# Fitting a nanobody to the strands of RepA

A surface built from β-strands poses a mixed chemical problem: a binder must cover nonpolar side chains while compensating the charges and backbone groups that it takes out of water. The site studied here, on replication protein RepA from Candidatus Thorarchaeota, placed valines and isoleucines among acidic residues and lysines, on strands and their adjoining loops.

Target sequence, possibly a single domain: MAEEKSYSRRKPSKLMRIRDLSAKITEPVRIMGIVVDSSPGSAVIQDIFDDVKKAKKIQVSVEGTLEIKHKYMLIGEVTEKKIEGGKELRLNATIAHNIDTFDIALYKEALEMEEQVTRSMIG

Starting nanobody (VHH): QVQLVESGGGMVQPGGSLRLSCAASGFTISNYIMSWVRRAPGKGPEWVSTISSIGDYTYYADSVKGRFTISRDNAKNTLYLQMNSLKPEDTALYYCAREVLLTDEEDVFHHWGQGTQVTVSS

All structures and outcomes below came from a structure prediction model, and real binding may differ. Residues are numbered sequentially along each chain, not by an antibody scheme. Each step mutated the baseline, meaning the best nanobody up to that point, and was judged against it.

Step 1. Val108Pro replaced a CDR3 valine that had no lasting contact with the target. Predicted affinity was higher, and the variant became the baseline. The proline made no lasting contact either, so contacts did not explain the gain. Its ring restricts backbone rotation and may have favored a suitable loop shape.

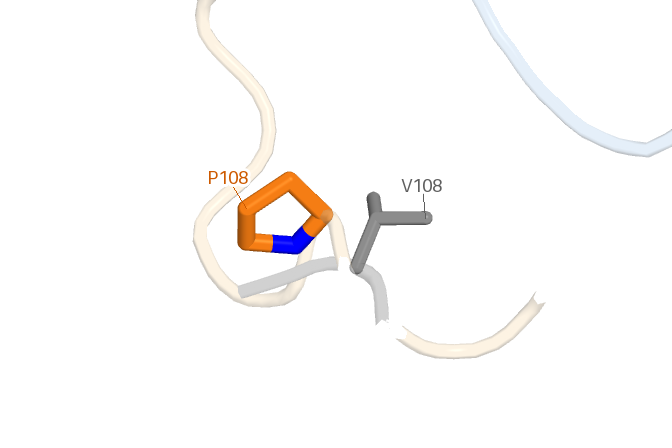
Val108Pro, with no target residue near enough to draw; close-ups show the old side chain in gray, the new one in orange and any target residues in blue. Dashes in these pictures mark polar contacts in a single prediction; a bond that most other predictions lack is treated as absent in the text.

Step 2. Ile54Leu moved the branch point of a CDR2 side chain that did not consistently reach RepA. Predicted affinity was essentially unchanged, and the baseline kept isoleucine. The leucine only grazed target Ser38, probably burying too little surface to matter.

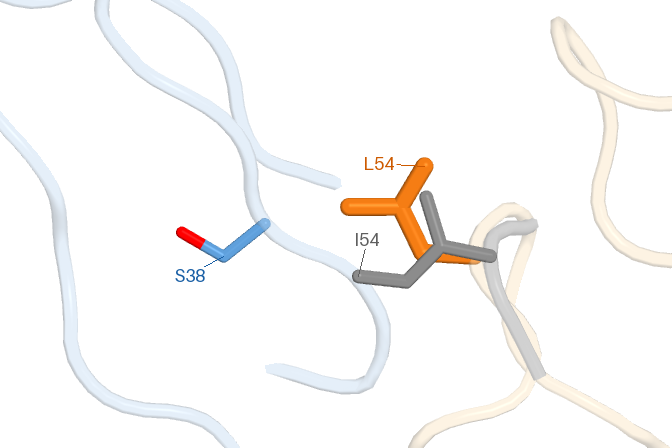
Ile54Leu beside target Ser38.

Step 3. Asp104Leu altered a CDR3 aspartate that hydrogen-bonded to target Ser22 and the backbone of Ala23, rested against Ser22 and Leu89, and lay near the like charge of Glu80. The variant was expected to be a much weaker binder and was discarded. No reliable complex could be modelled. Leucine's side chain cannot accept hydrogen bonds, and in this version of the loop their loss probably outweighed any relief of repulsion.

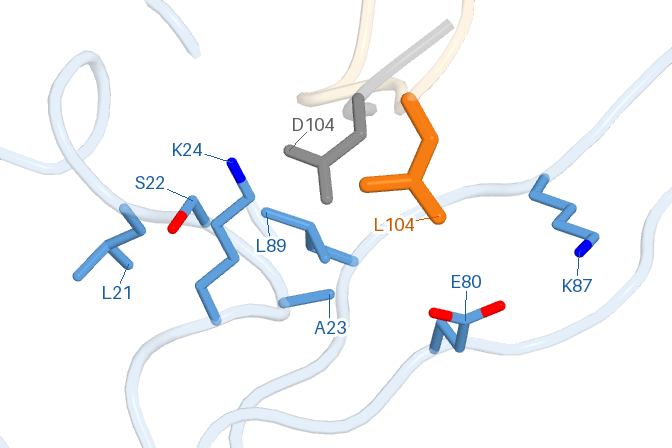
Asp104Leu with target residues including Ser22, Ala23, Glu80 and Leu89.

Step 4. Asn31Ser + Asp56Thr + Leu102Asn + Asp104Glu changed two residues without steady contacts, in CDR1 and CDR2, and two engaged ones in CDR3. Binder Leu102 lay against target Ile18, Leu21, Lys56, Ile58 and Leu89 and paired its backbone with those of Lys57 and Leu89, while binder Asp104 made the bonds just described. Predicted affinity was far lower, so none was kept. The binder could not be placed with confidence. A polar amide among nonpolar neighbors, or an overlong acid, may have been responsible, but the effects could not be separated.

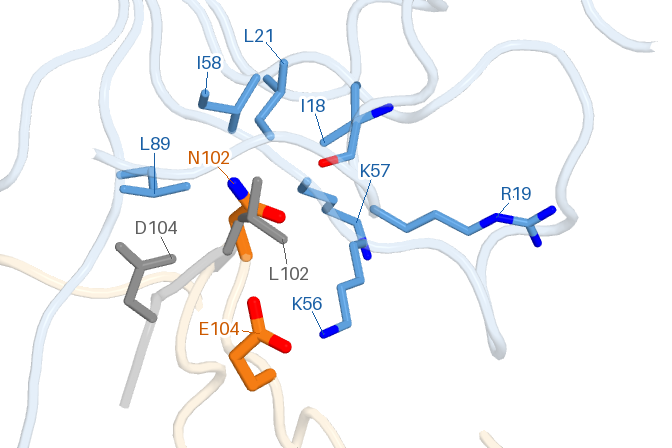
Leu102Asn and Asp104Glu with target residues including Ile18, Leu21, Lys57, Ile58 and Leu89.

Step 5. Leu102Gly removed the side chain that lay in that largely nonpolar cluster around target Ile58 and Leu89. The result was expected to be a stronger binder and became the baseline. Gly102 retained the backbone hydrogen bond with target Lys57. Binder Leu101 now reached target Ile58, binder Tyr59 bonded to the backbone of target Val36, and binder Ile33 exchanged target Val44 for Lys57. Binder Thr103 and Asp104 lost their bonds to target Lys87 and Ser22, respectively. Glycine's flexibility probably let the loop settle differently, relying less on Asp104.

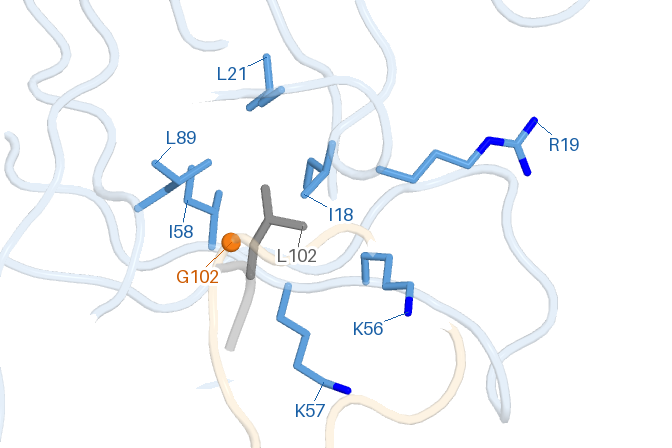
Leu102Gly with target residues including Ile18, Leu21, Lys57, Ile58 and Leu89.

Step 6. Glu105Ser shortened and neutralized a CDR3 residue whose backbone hydrogen-bonded to target Lys56. Predicted affinity stayed about level, and glutamate remained. Serine made the same bond, which suggested that the main chain did the work here.

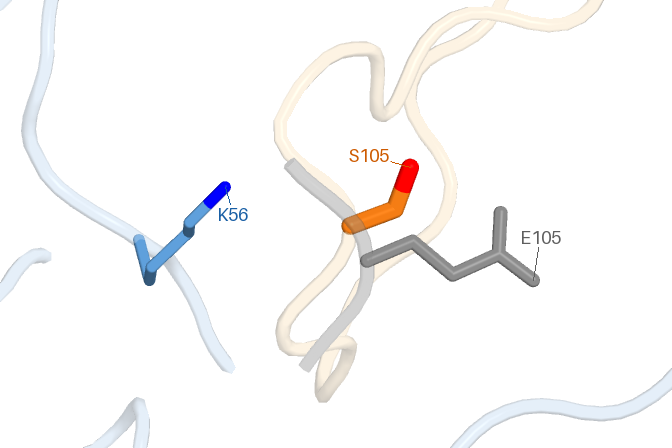
Glu105Ser beside target Lys56.

Step 7. Gly55Ser added a small polar side chain at a CDR2 position with no persistent target contact. Predicted affinity was lower, leaving the baseline unchanged. The serine bonded to target Asp37 through both backbone and side chain. Binder Ser52 also gained a bond to Asp37, and binder Tyr32 gained contacts with target Ile83 and Glu84. However, binder Ile33 lost its packing against target Asp37 and Lys57, as did binder Val2 against Glu84. In this setting, the added bonds apparently did not repay the lost packing.

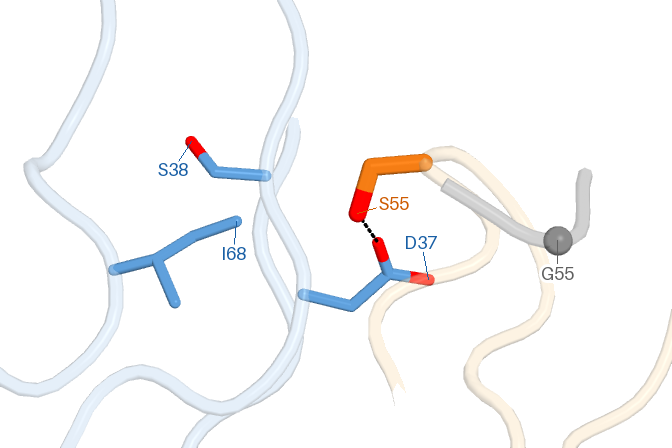
Gly55Ser with target Asp37, Ser38 and Ile68, the old binder superimposed on the new pose.

Step 8. Ile33Phe enlarged a CDR1 side chain that rested on target Asp37 and Lys57. The variant was expected to bind about as well as the baseline and was not adopted. The ring covered target Val36 and Val44 as well, and binder Ser52 bonded to Asp37. Meanwhile, binder Tyr57 and Tyr59 left target Lys69, and binder Leu101 left Ile58. Gains and losses plausibly cancelled.

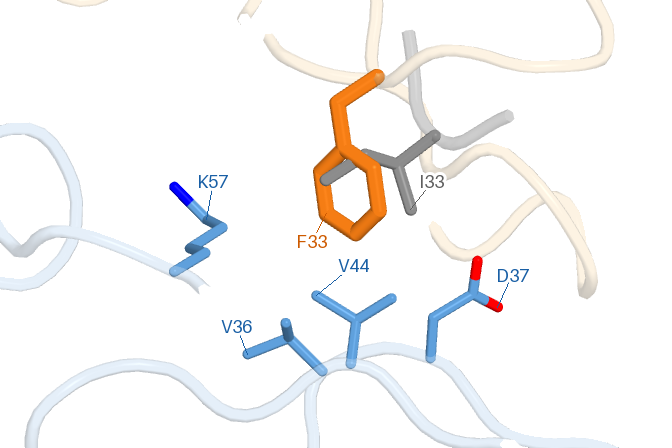
Ile33Phe with target Val36, Asp37, Val44 and Lys57.

Step 9. Asp56Thr replaced a CDR2 aspartate that only brushed target Ile68. A weaker binder was predicted, and aspartate stayed. Threonine made only a glancing contact with target Asp37. As in step 7, binder Tyr32 gained contacts while Val2 and Ile33 lost packing, so the cost may have come from a shift of the whole binder.

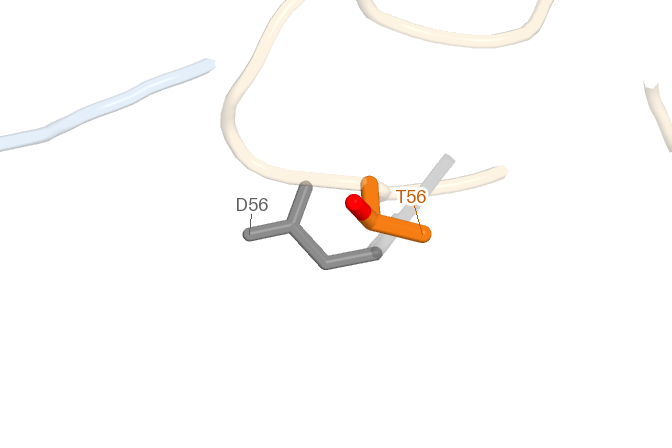
Asp56Thr, the old binder superimposed on the new pose, with no target residue near enough to draw.

Step 10. Val100Asn + Gly102Thr + Thr103Gly + Pro108Gly reworked CDR3. Binder Gly102 had paired with the backbone of target Lys57. Binder Val100 had lightly touched target Lys87 and Glu88, and binder Thr103 and Pro108 had skimmed target Lys56. Predicted affinity was much lower, and the set was dropped. No dependable binding arrangement emerged. Replacing both Gly102 and Pro108, each favorable when introduced, may have disturbed the loop's shape, although no mutation could be blamed alone.

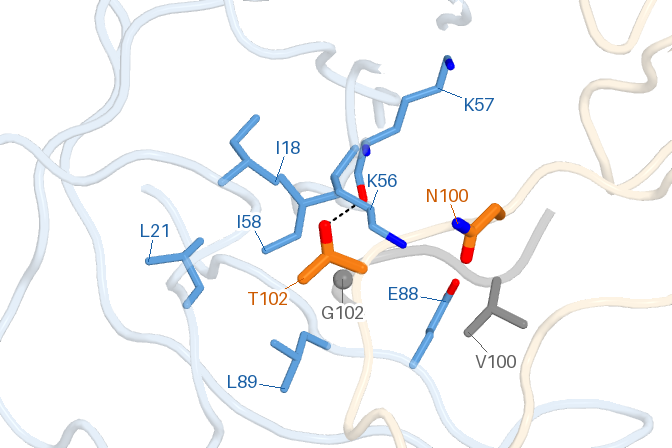
Gly102Thr and Val100Asn with target residues including Lys56, Lys57, Glu88 and Leu89.

Step 11. Ser53Asp changed a CDR2 serine whose backbone and hydroxyl both bonded to target Asp37. This design was expected to be a far weaker binder and was set aside. The backbone bond survived, but a carboxylate now sat beside that of Asp37, and binder Ile33 slipped from target Asp37 and Lys57 to Val44. Exchanging a hydrogen-bond donor for a repelling charge was the likely cause.

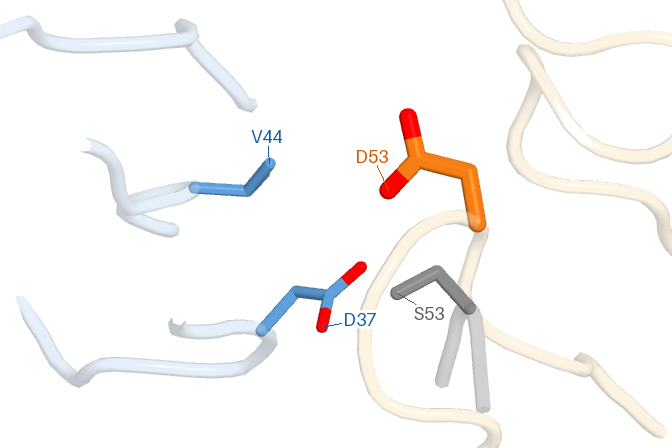
Ser53Asp with target Asp37 and Val44.

Step 12. Tyr32Phe + Tyr57Val + Arg98Lys + Val100Ser involved all three CDRs. Binder Tyr32 and Arg98 had bonded to the side chain and backbone of target Glu84, respectively. Binder Tyr57 had lain against target Ile68 and Lys69, and binder Val100 had grazed Lys87 and Glu88. Predicted affinity was sharply lower, and the baseline stood. The modelled complex was too uncertain to interpret. Phenylalanine lacks tyrosine's hydroxyl and lysine lacks arginine's guanidinium group, so a poorer hold on Glu84 was one possible contributor.

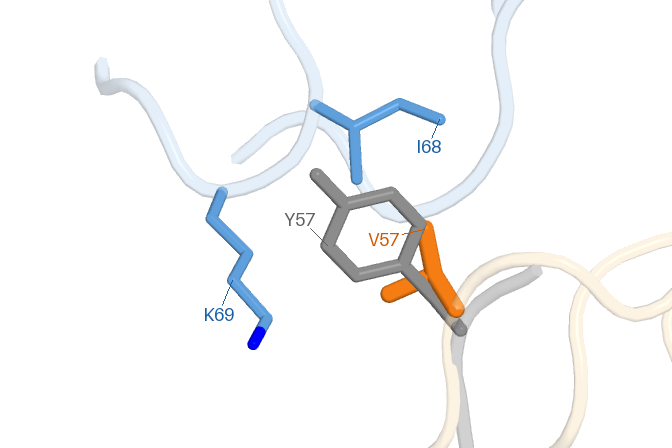
Tyr57Val, one of this step's mutations, with target Ile68 and Lys69.

Step 13. Ser52Arg + Tyr57Leu + Leu101Ile + Glu105Asp spanned CDR2 and CDR3. Binder Leu101 had nestled among target Val44, Lys57, Ile58, Gln59 and Glu88, with backbone bonds to Glu88 and Leu89. Binder Ser52 had skirted target Val36 and Asp37, while binder Tyr57 and Glu105 made the contacts already described. A much weaker binder was expected, and nothing was carried forward. No credible placement was found. A bulky arginine, or isoleucine's branch next to a bonded backbone, could have hindered the fit, but neither was tested alone.

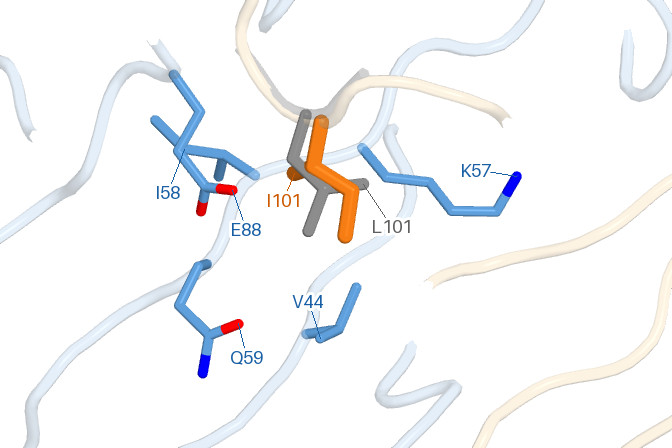
Leu101Ile with target Val44, Lys57, Ile58, Gln59 and Glu88.

Step 14. Tyr57Val, now by itself, shrank the CDR2 residue lying against target Ile68 and Lys69. Predicted affinity was lower, so tyrosine was retained. Valine touched both residues but presumably covered them less fully, and binder Leu101 lost contact with target Ile58. The decline was smaller than in step 12, suggesting that the other mutations there had added to the loss.

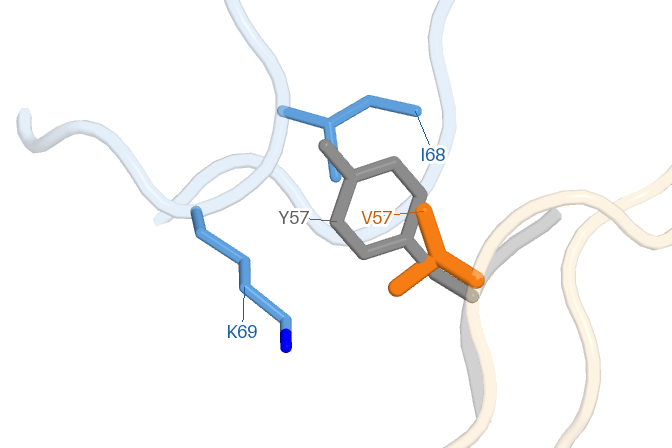
Tyr57Val with target Ile68 and Lys69.

Step 15. Ile33Phe + Ile54Leu + Gly55Ser + Val100Asn combined mutations from earlier steps. Binder Ile33 had rested on target Asp37 and Lys57, binder Ile54 and Gly55 had no steady partners, and binder Val100 had just reached target Lys87 and Glu88. Predicted affinity was higher, and all four entered the baseline. Phe33 covered target Val36, Asp37, Val44 and Lys57. Leu54 now lay across target Asp37, Ser38, Ser42, Ala43 and Val44. The backbones of Leu54 and Ser55 bonded to Asp37, as did binder Ser52, and the Ser55 hydroxyl bonded to the backbone of target Ser38. Binder Asn100 and Tyr32 met target Ile83, while binder Val2, Trp47 and Tyr59 lost some packing. The first three mutations had been neutral or unfavorable singly, so they may have supported one another, although the share due to Asn100 was never isolated.

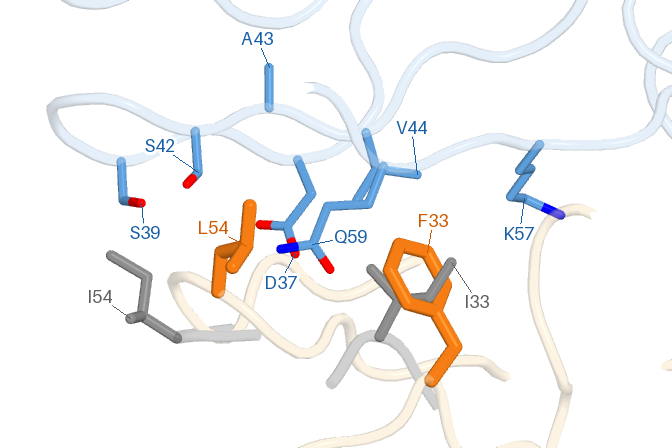
Ile33Phe and Ile54Leu with target residues including Asp37, Ser42, Ala43, Val44 and Lys57.

The best design overall carried Ile33Phe + Ile54Leu + Gly55Ser + Val100Asn + Leu102Gly + Val108Pro. Its interface was modelled with confidence, and its predicted affinity was far higher than that of the starting nanobody.

Final sequence: QVQLVESGGGMVQPGGSLRLSCAASGFTISNYFMSWVRRAPGKGPEWVSTISSLSDYTYYADSVKGRFTISRDNAKNTLYLQMNSLKPEDTALYYCARENLGTDEEDPFHHWGQGTQVTVSS

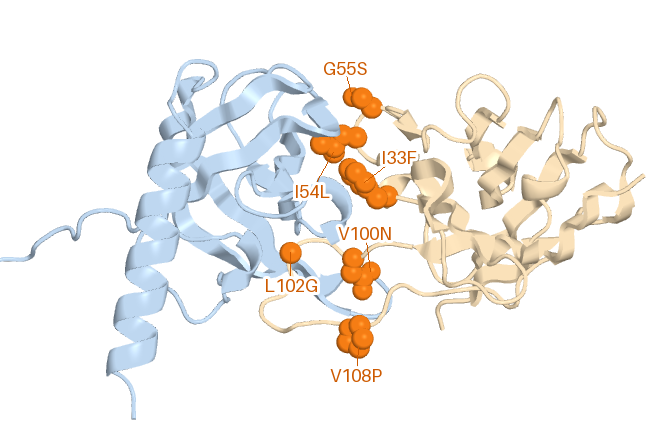
The final complex, with the target pale blue, the binder pale orange and the side chains that differ from the start as orange spheres.

The predictions favored a binder that surrounded target Asp37 with neutral hydrogen-bond donors from binder positions 52 to 55 and covered the neighboring valines with nonpolar side chains. Binder Phe33, Leu54 and Ser55 were favored only as a set with Asn100. Binder Tyr32 and Arg98 supplied donors for target Glu84, binder Glu99 formed a salt bridge with target Lys57, and tyrosine at binder position 57 suited the patch at target Ile68 better than valine did. In CDR3, the preferred arrangement had Leu101 against target Val44, Lys57 and Glu88, a glycine at 102 pairing with the target's strands, and a proline at 108. The predictions argued against an acid at binder position 53, threonine at 56, leucine at 104 while the aspartate there was hydrogen-bonded, and replacing several well-engaged residues at once.